The target is a DUF7793 domain-containing protein from Flavobacteriaceae: MKKSFENSYATYSLVNNILCVSYKKGQLITLPAAKKIVSDRLRLQDHISLPVLCNISDFQYANYAARNYLAHTGSLLTQAVAIVCADIEQQSMSTYFIDVCVPSVPTRVFLDEPSAFQFLHNYKKVRL

The starting binder is a nanobody, numbered sequentially along its chain: EVQLVESGGGLVQAGGSLRLSCVASGITVSTAELAWYRQPPGNERDWVATILRDNTYYADSVKGRFTVSRDNAKNTLYLQMNSLEPEDTATYYCWDDNTEIWGQGTLVTVSS

Predicted starting complex, target first:
């Protein structure tokens, strides 16, 4: 059975034990929004640590506080993160954010979902 | 001490243009993550635009009409506002994401 959820900021779906989060088009992701995004992700995960795919193709901007939160505290129950970008500009900025924030988990940037899934398959382990 | 001082607000007719300035001290504008916000009368502050490195980001309501830029020699952030509408009436604030410092604001009034 497919598990999915949607809030004002993102859609969430569980696909073969990889949690896919697609960020919606919006004005700005601030710290309260980032906390909501993470809180709803954790609720869907039901205490299970998972690899996460973040699709930011439609996404506009998260500010400094939000990005820093997502990279550290917001990485709770994630085994690795793949960021899927729409274009080279998003890829370049995402790479810069990773270099500056130094996320707590393995994090890589991709221009397509198949490559992102391939990376995340290396981290598909169920904790008991 | 970080200070952000906005100027350039005033009264302008709909369809007109206005350029706002934010002079910074205590930070280097060329490397800072800086934003413009606006507060319409009786409402909360809304994000308008951000500049970080060579990238700019805009709220949907201003995209294509407003341009954020900077002059590194003057340590100044700008907001060029074109095709102004009465809905753009607000106090405009400069914001530094890193230090979380606001400017004092500058009032823009757009008349019909």
């Amino acid at each position: 059975m497919k598990k999915s959820f949607e809030n004002s900021y993102a859609t969430y779906s569980l696909v073969n034990n990889i949690l896919c989060v697609s960020y919606k088009k919006g004005q700005l992701i601030t710290l309260p929004a980032a906390k909501k995004i993470v809180s709803d992700r954790l609720r869907l995960q039901d205490h299970i640590s998972l690899p996460v795919l973040c699709n930011i193709s439609d996404f506009q901007y998260a500010n400094y506080a939000a990005r820093n939160y997502l990279a550290h505290t917001g990485s709770l129950l994630t085994q690795a993160v793949a960021i899927v970008c729409a274009d080279i500009e998003q890829q370049s900025m995402s790479t810069y954010f990773i270099d500056v924030c130094v996320p707590s988990v393995p994090t890589r940037v991709f221009l397509d979902e198949p490559s992102a899934f391939q990376f995340l398959h290396n981290y598909k382990k169920v904790r008991l | 001490e970080v200070q952000l001082v906005e100027s350039g607000g005033g009264l302008v007719q709909a369809g007109g243009s206005l350029r706002l300035s934010c002079v910074a001290s205590g930070i280097t504008v060329s490397t800072a993550e800086l934003a413009w916000y606006r507060q319409p009368p009786g409402n909360e502050r809304d994000w308008v635009a951000t500049i970080l490195r060579d990238n700019t980001y805009y709220a949907d309501s201003v995209k294509g009409r407003f341009t954020v830029s900077r002059d590194n020699a003057k340590n100044t952030l700008y907001l060029q506002m074109n095709s102004l509408e009465p809905e753009d009436t607000a106090t405009y604030y400069c914001w530094d994401d890193n230090t979380e410092i606001w400017g004092q604001g500058t009032l823009v009034t757009v008349s019909s």

Every structure and binding outcome here comes from computation rather than experiment.

If N98→F is engineered into the binder's CDR3, the target is predicted to find it about as tight a partner as before. The asparagine only grazes target Y64, whereas the phenylalanine rests against it. Pairing two aromatic rings looks attractive, but this added contact brings no clear gain, and the starting design remains the baseline.

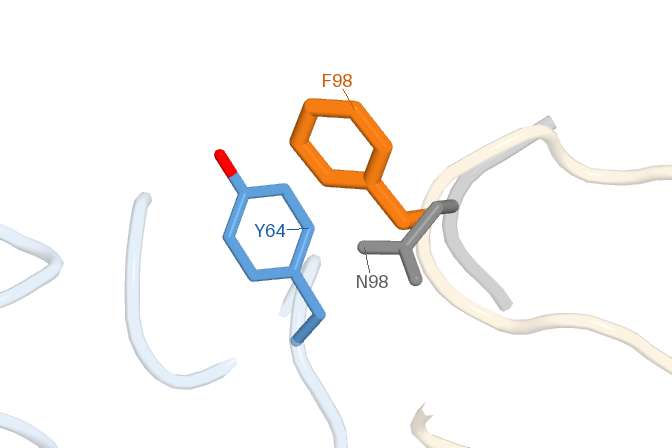
N98→F beside target Y64, with the old side chain in gray, the new one in orange and the target in blue. Here and below, any dashes link polar atoms that lie close in one sampled model; the discussion ignores those that don't recur across predictions.

For N98→G, the predicted effect on binding is strongly unfavorable. The mutant cannot be placed reliably on the target, and losing a glancing contact with target Y64 hardly explains that. Glycine gives a backbone extra freedom, so it may unsettle CDR3, where the neighboring binder D97 hydrogen-bonds to the target.

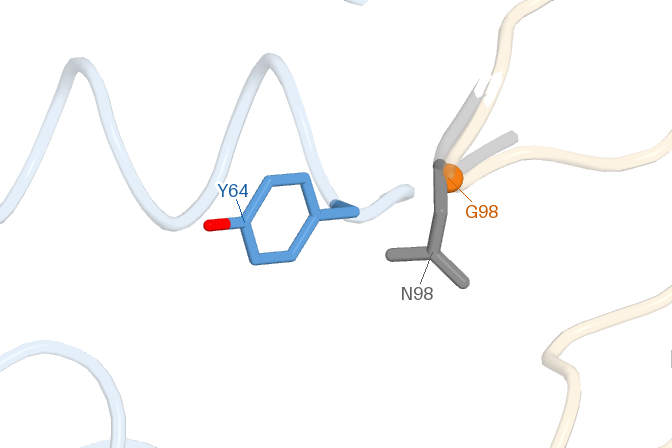
N98→G, shown with target Y64.

With N55→Y and Y58→R, both in CDR2, the binder is expected to be on par with the baseline. Binder N55 hydrogen-bonds to target E89 and touches M93. Tyrosine lies against target E89, S92 and M93, and hydrogen-bonds instead to the side chain and backbone of S92. Binder position 58 merely brushes target Q60 either way, while binder D97 stops packing against target Y64. Gains and losses may cancel, and neither mutation is kept.

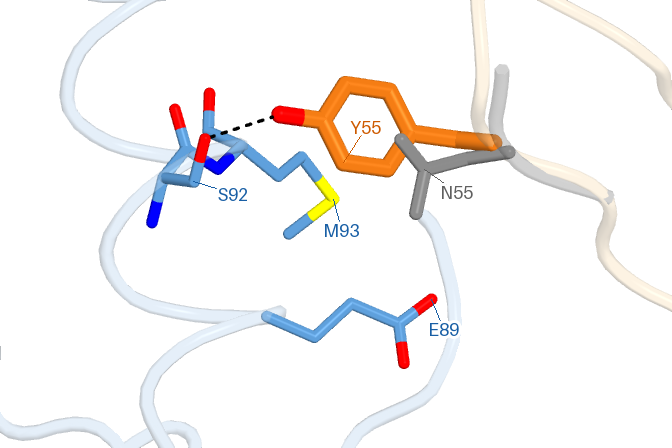
N55→Y, shown with target E89, S92 and M93.

Following D54→Q in CDR2 and N98→Y in CDR3, predicted binding is enhanced. Binder position 54 has no persistent target contact before or after, while the new tyrosine turns a faint touch on target Y64 into real packing. It is tempting to credit the ring, but phenylalanine packs there too without a gain. The hydroxyl, the removal of a negative charge at 54, or both could matter. This double mutant becomes the baseline.

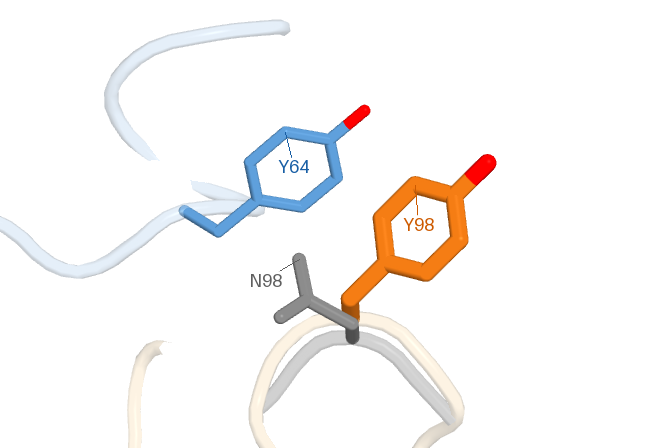
N98→Y next to target Y64.

The mutant carrying L52→Y and Y98→D is classed, by prediction, as sharply affinity-reducing. In the baseline, L52 of CDR2 nestles against the target's helical M93 and F97, and binder Y98 meets target Y64. No dependable bound structure emerges for the mutant. Tyrosine may be too bulky for the leucine's place, and aspartate replaces a ring with a small charged group, but their effects cannot be separated.

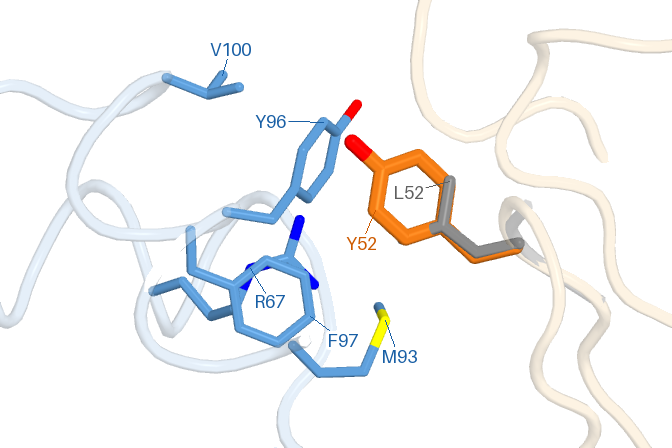
L52→Y laid onto the baseline's pose, with target R67, M93, Y96, F97 and V100.

If L52→F and R53→Q are built into CDR2, the target is expected to find the binder a far looser partner. These mutations alter both the leucine that touches target M93 and F97 and the arginine that lies against target Y96, and the resulting pose is uncertain. Both aromatic replacements at 52 accompany large losses, which suggests limited room, although neither is tested alone.

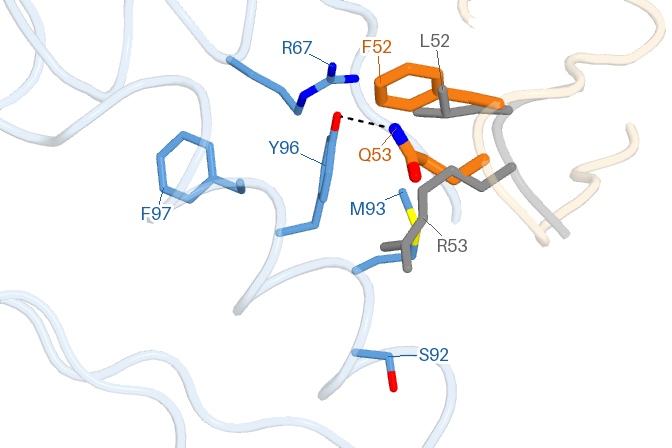
L52→F and R53→Q among target R67, S92, M93, Y96 and F97.

The computed effect of T50→V with Y58→L, again in CDR2, is strongly unfavorable. In the baseline, binder T50 sits against target Y61, and binder Y58 hydrogen-bonds through its backbone to target Q60. Valine is close to threonine in size, and leucine retains the backbone groups, so both contacts seem possible in principle. With no trustworthy placement of the mutant, the contacts cannot explain the loss.

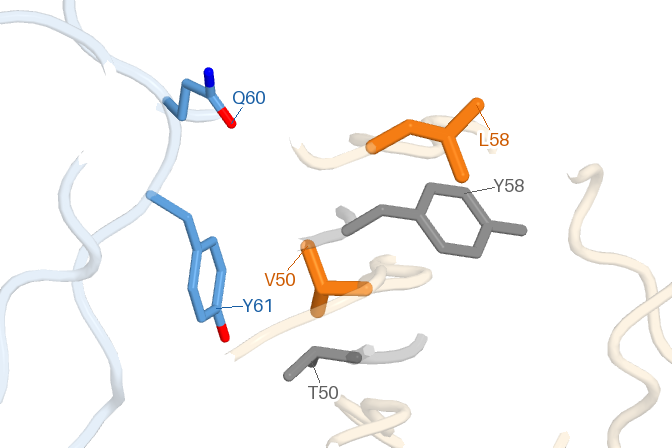
T50→V and Y58→L, shown with target Q60 and Y61.

With E33→Q in CDR1 and Y57→H in CDR2, the binder is predicted to be far looser than the baseline, and it finds no convincing position on the target. Binder E33 forms a salt bridge with target R67 and hydrogen-bonds to target Y61 and the backbone of Y64. Glutamine has a similar shape but lacks the charge that a salt bridge needs. That is a plausible cause, though histidine also shrinks the ring that binder Y57 presents to target Q60 and Y61.

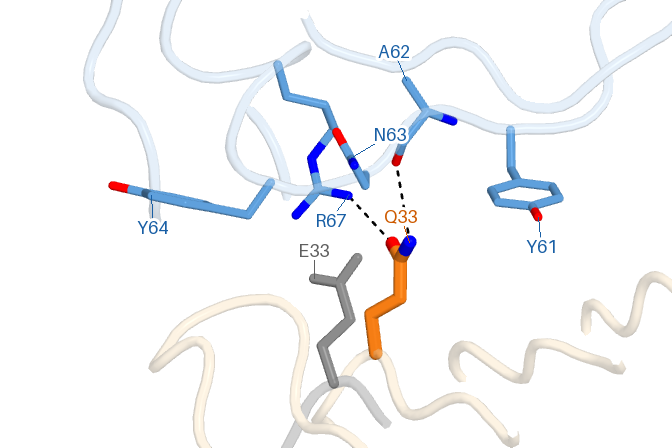
E33→Q among target Y61, A62, N63, Y64 and R67.

Following N55→F and Y57→F in CDR2, modelled binding is enhanced. Binder N55 touches only target M93 in this baseline, whereas F55 spreads across S92, M93 and Y96 on the target helix. At binder position 57, the ring's partners shift from target Q60 and Y61 to Y61 and M93. Two nonpolar rings now meet the methionine, whose flexible, sulfur-containing side chain suits aromatic neighbors.

Elsewhere, the binder's framework W47 gains target Y61, binder L52 trades target M93 for Y96, and binder E33 loses its bond to the target Y64 backbone. Better burial of nonpolar surface probably outweighs the losses, though neither mutation can claim the gain alone. Both enter the baseline.

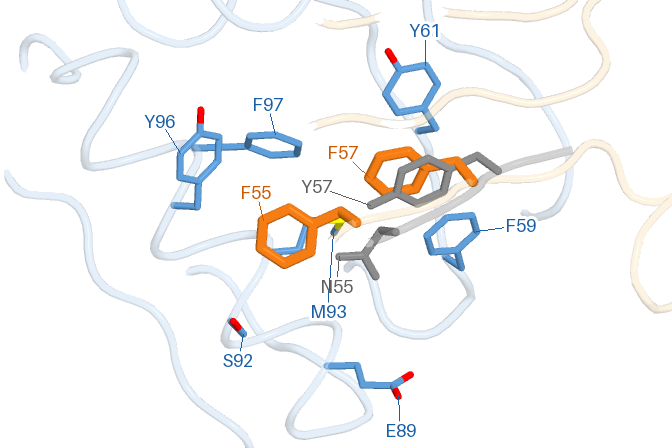
N55→F and Y57→F with target F59, Y61, E89, S92, M93, Y96 and F97.

The mutant combining Q54→G and Y98→F is predicted to be affinity-reducing. Glycine gives up binder Q54's slight touch on target S92, while phenylalanine still lies against target Y64. Such small contact changes explain little. A more flexible CDR2 or the missing hydroxyl at 98 could be responsible, and the baseline keeps Q54 and Y98.

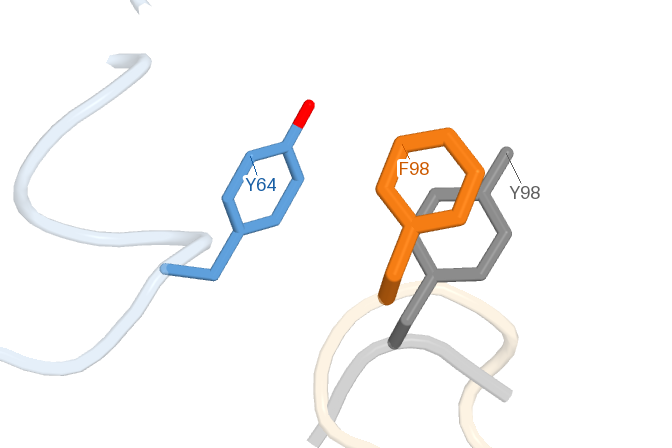
Y98→F beside target Y64.

If D97→S is introduced into CDR3, the target is predicted to find the binder a tighter partner. Aspartate both presses against target Y64 and hydrogen-bonds to its backbone, and serine keeps just the bond. Meanwhile, binder E33 recovers its own bond to that backbone, and binder F57 gains target Q60. A small, neutral side chain may relieve crowding or charge repulsion near binder E33. This mutation comes alone, so it earns the credit, and it joins the baseline.

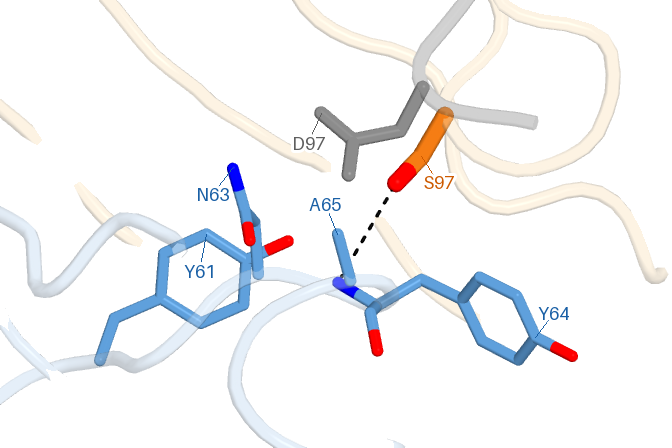
D97→S with target Y61, N63, Y64 and A65.

For T50→V on its own, the predicted effect is strongly unfavorable. Valine still contacts target Y61, but binder W47 loses target Q27, and the backbone of binder Y58 loses its bond to target Q60. Exchanging a hydroxyl for a methyl preserves size, so threonine's polarity may help hold the surrounding interface in place. This mutation could also account for the earlier loss alongside Y58→L, although that baseline differs.

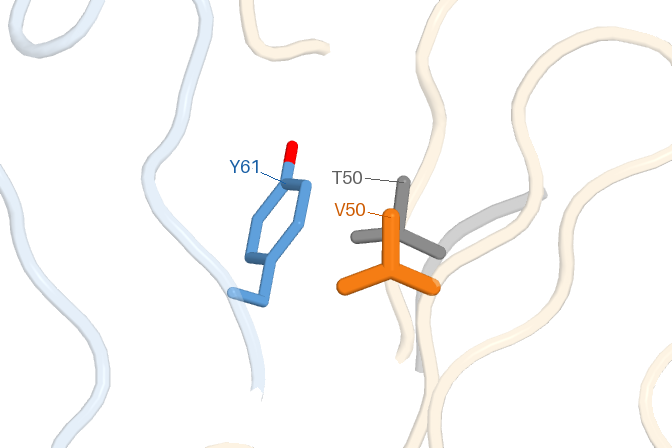
T50→V next to target Y61.

With F55→L in CDR2 and S97→W in CDR3, the binder is expected to be much looser than the baseline, and no reliable complex is obtained. Leucine offers less surface than binder F55 for covering target S92, M93 and Y96. Tryptophan puts the largest side chain where a small serine bonds to the target Y64 backbone. Crowding there is a reasonable guess, but either mutation could contribute.

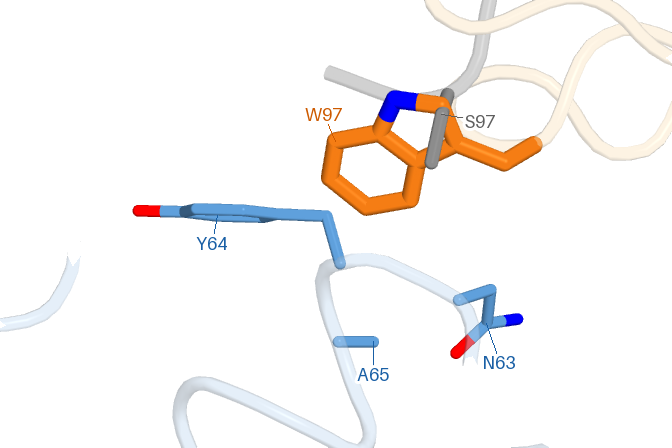
S97→W with target N63, Y64 and A65.

Following F55→R and Y58→Q in CDR2, predicted binding is greatly reduced. Arginine keeps target M93 but gives up S92 and Y96, while glutamine preserves the binder's backbone bond to target Q60. The disturbance spreads: binder W47 loses target Q27 and Y61, and binder L52 slips from target Y96 back to M93. The pattern suggests that a flexible, charged side chain replaces the ring poorly, without ruling out a cost from Y58→Q.

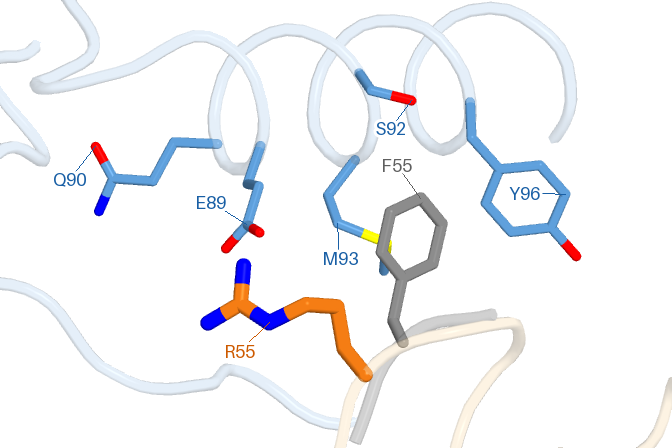
F55→R among target E89, Q90, S92, M93 and Y96.

The CDR2 mutant with T50→I and F55→P is computed to be severely affinity-reducing, and its placement on the target is unresolved. Like valine, isoleucine removes the hydroxyl from the residue touching target Y61, and it also adds bulk. Proline restricts the backbone and removes the aromatic ring covering target S92, M93 and Y96. Either change might be enough.

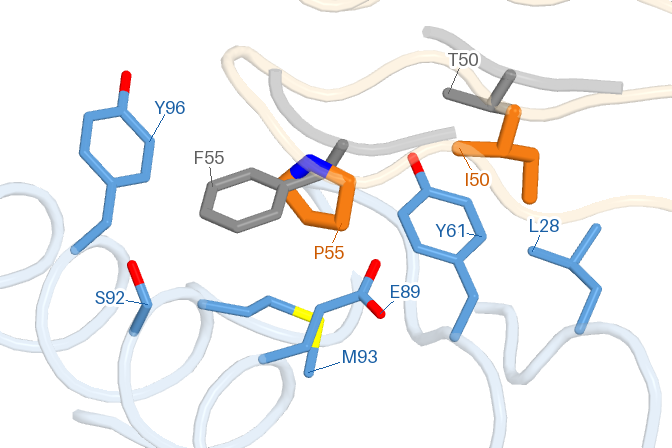
T50→I and F55→P laid onto the baseline's pose, with target L28, Y61, E89, S92, M93 and Y96.

If F57→Y in CDR2 and Y98→K in CDR3 are made together, the target is expected to find the binder a looser partner. Tyrosine retains contact with target Q60, Y61 and M93, and lysine still lies along target Y64, but binder W47 loses target Y61. The added hydroxyl may nudge the local packing, or lysine may match the target's ring less well than tyrosine does. Neither mutation is kept.

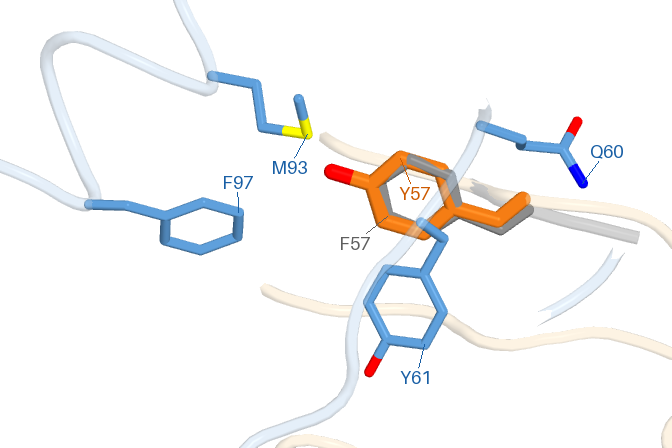
F57→Y with target Q60, Y61, M93 and F97.

The best design overall carries D54→Q, N55→F, Y57→F, D97→S and N98→Y. Its interface is modelled with confidence, and it is predicted to bind far better than the starting nanobody.

Its sequence is: EVQLVESGGGLVQAGGSLRLSCVASGITVSTAELAWYRQPPGNERDWVATILRQFTFYADSVKGRFTVSRDNAKNTLYLQMNSLEPEDTATYYCWDSYTEIWGQGTLVTVSS

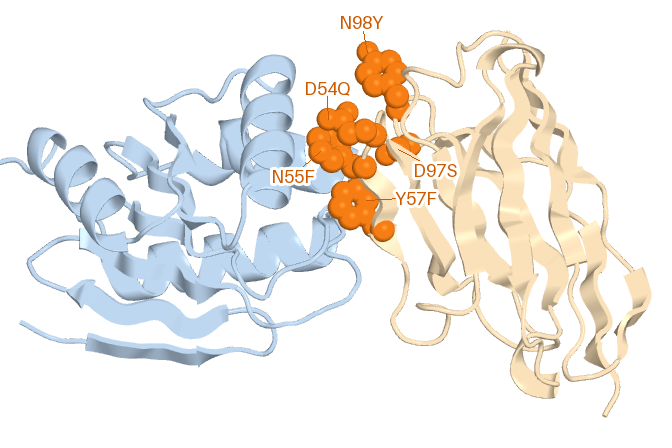
The whole final complex, with the target in pale blue, the binder in pale orange and the side chains that differ from the start as orange spheres.

Against this target, the predictions favor a polar anchor surrounded by aromatic packing. The anchor is a glutamate at binder position 33, which pairs with target R67 and bonds to Y61 and the Y64 backbone, joined by a small, neutral serine at binder 97. Phenylalanines at binder 55 and 57 cover target M93 and reach Y96 and Y61, while binder L52 and R53 fill out the contact around target Y96 and F97. On the target's loops, binder W47 spans Q27, L28 and Y61, and threonine is clearly preferred to valine at binder 50. Binder Y98 rests on target Y64 and is favored together with Q54 in CDR2.

The predictions most directly discourage glycine at binder 98 and a nonpolar replacement at 50. Less certainly, because the mutations come in pairs, they also discourage neutralizing binder 33, placing an aromatic ring at 52, removing the one at 55, and adding bulk at 97.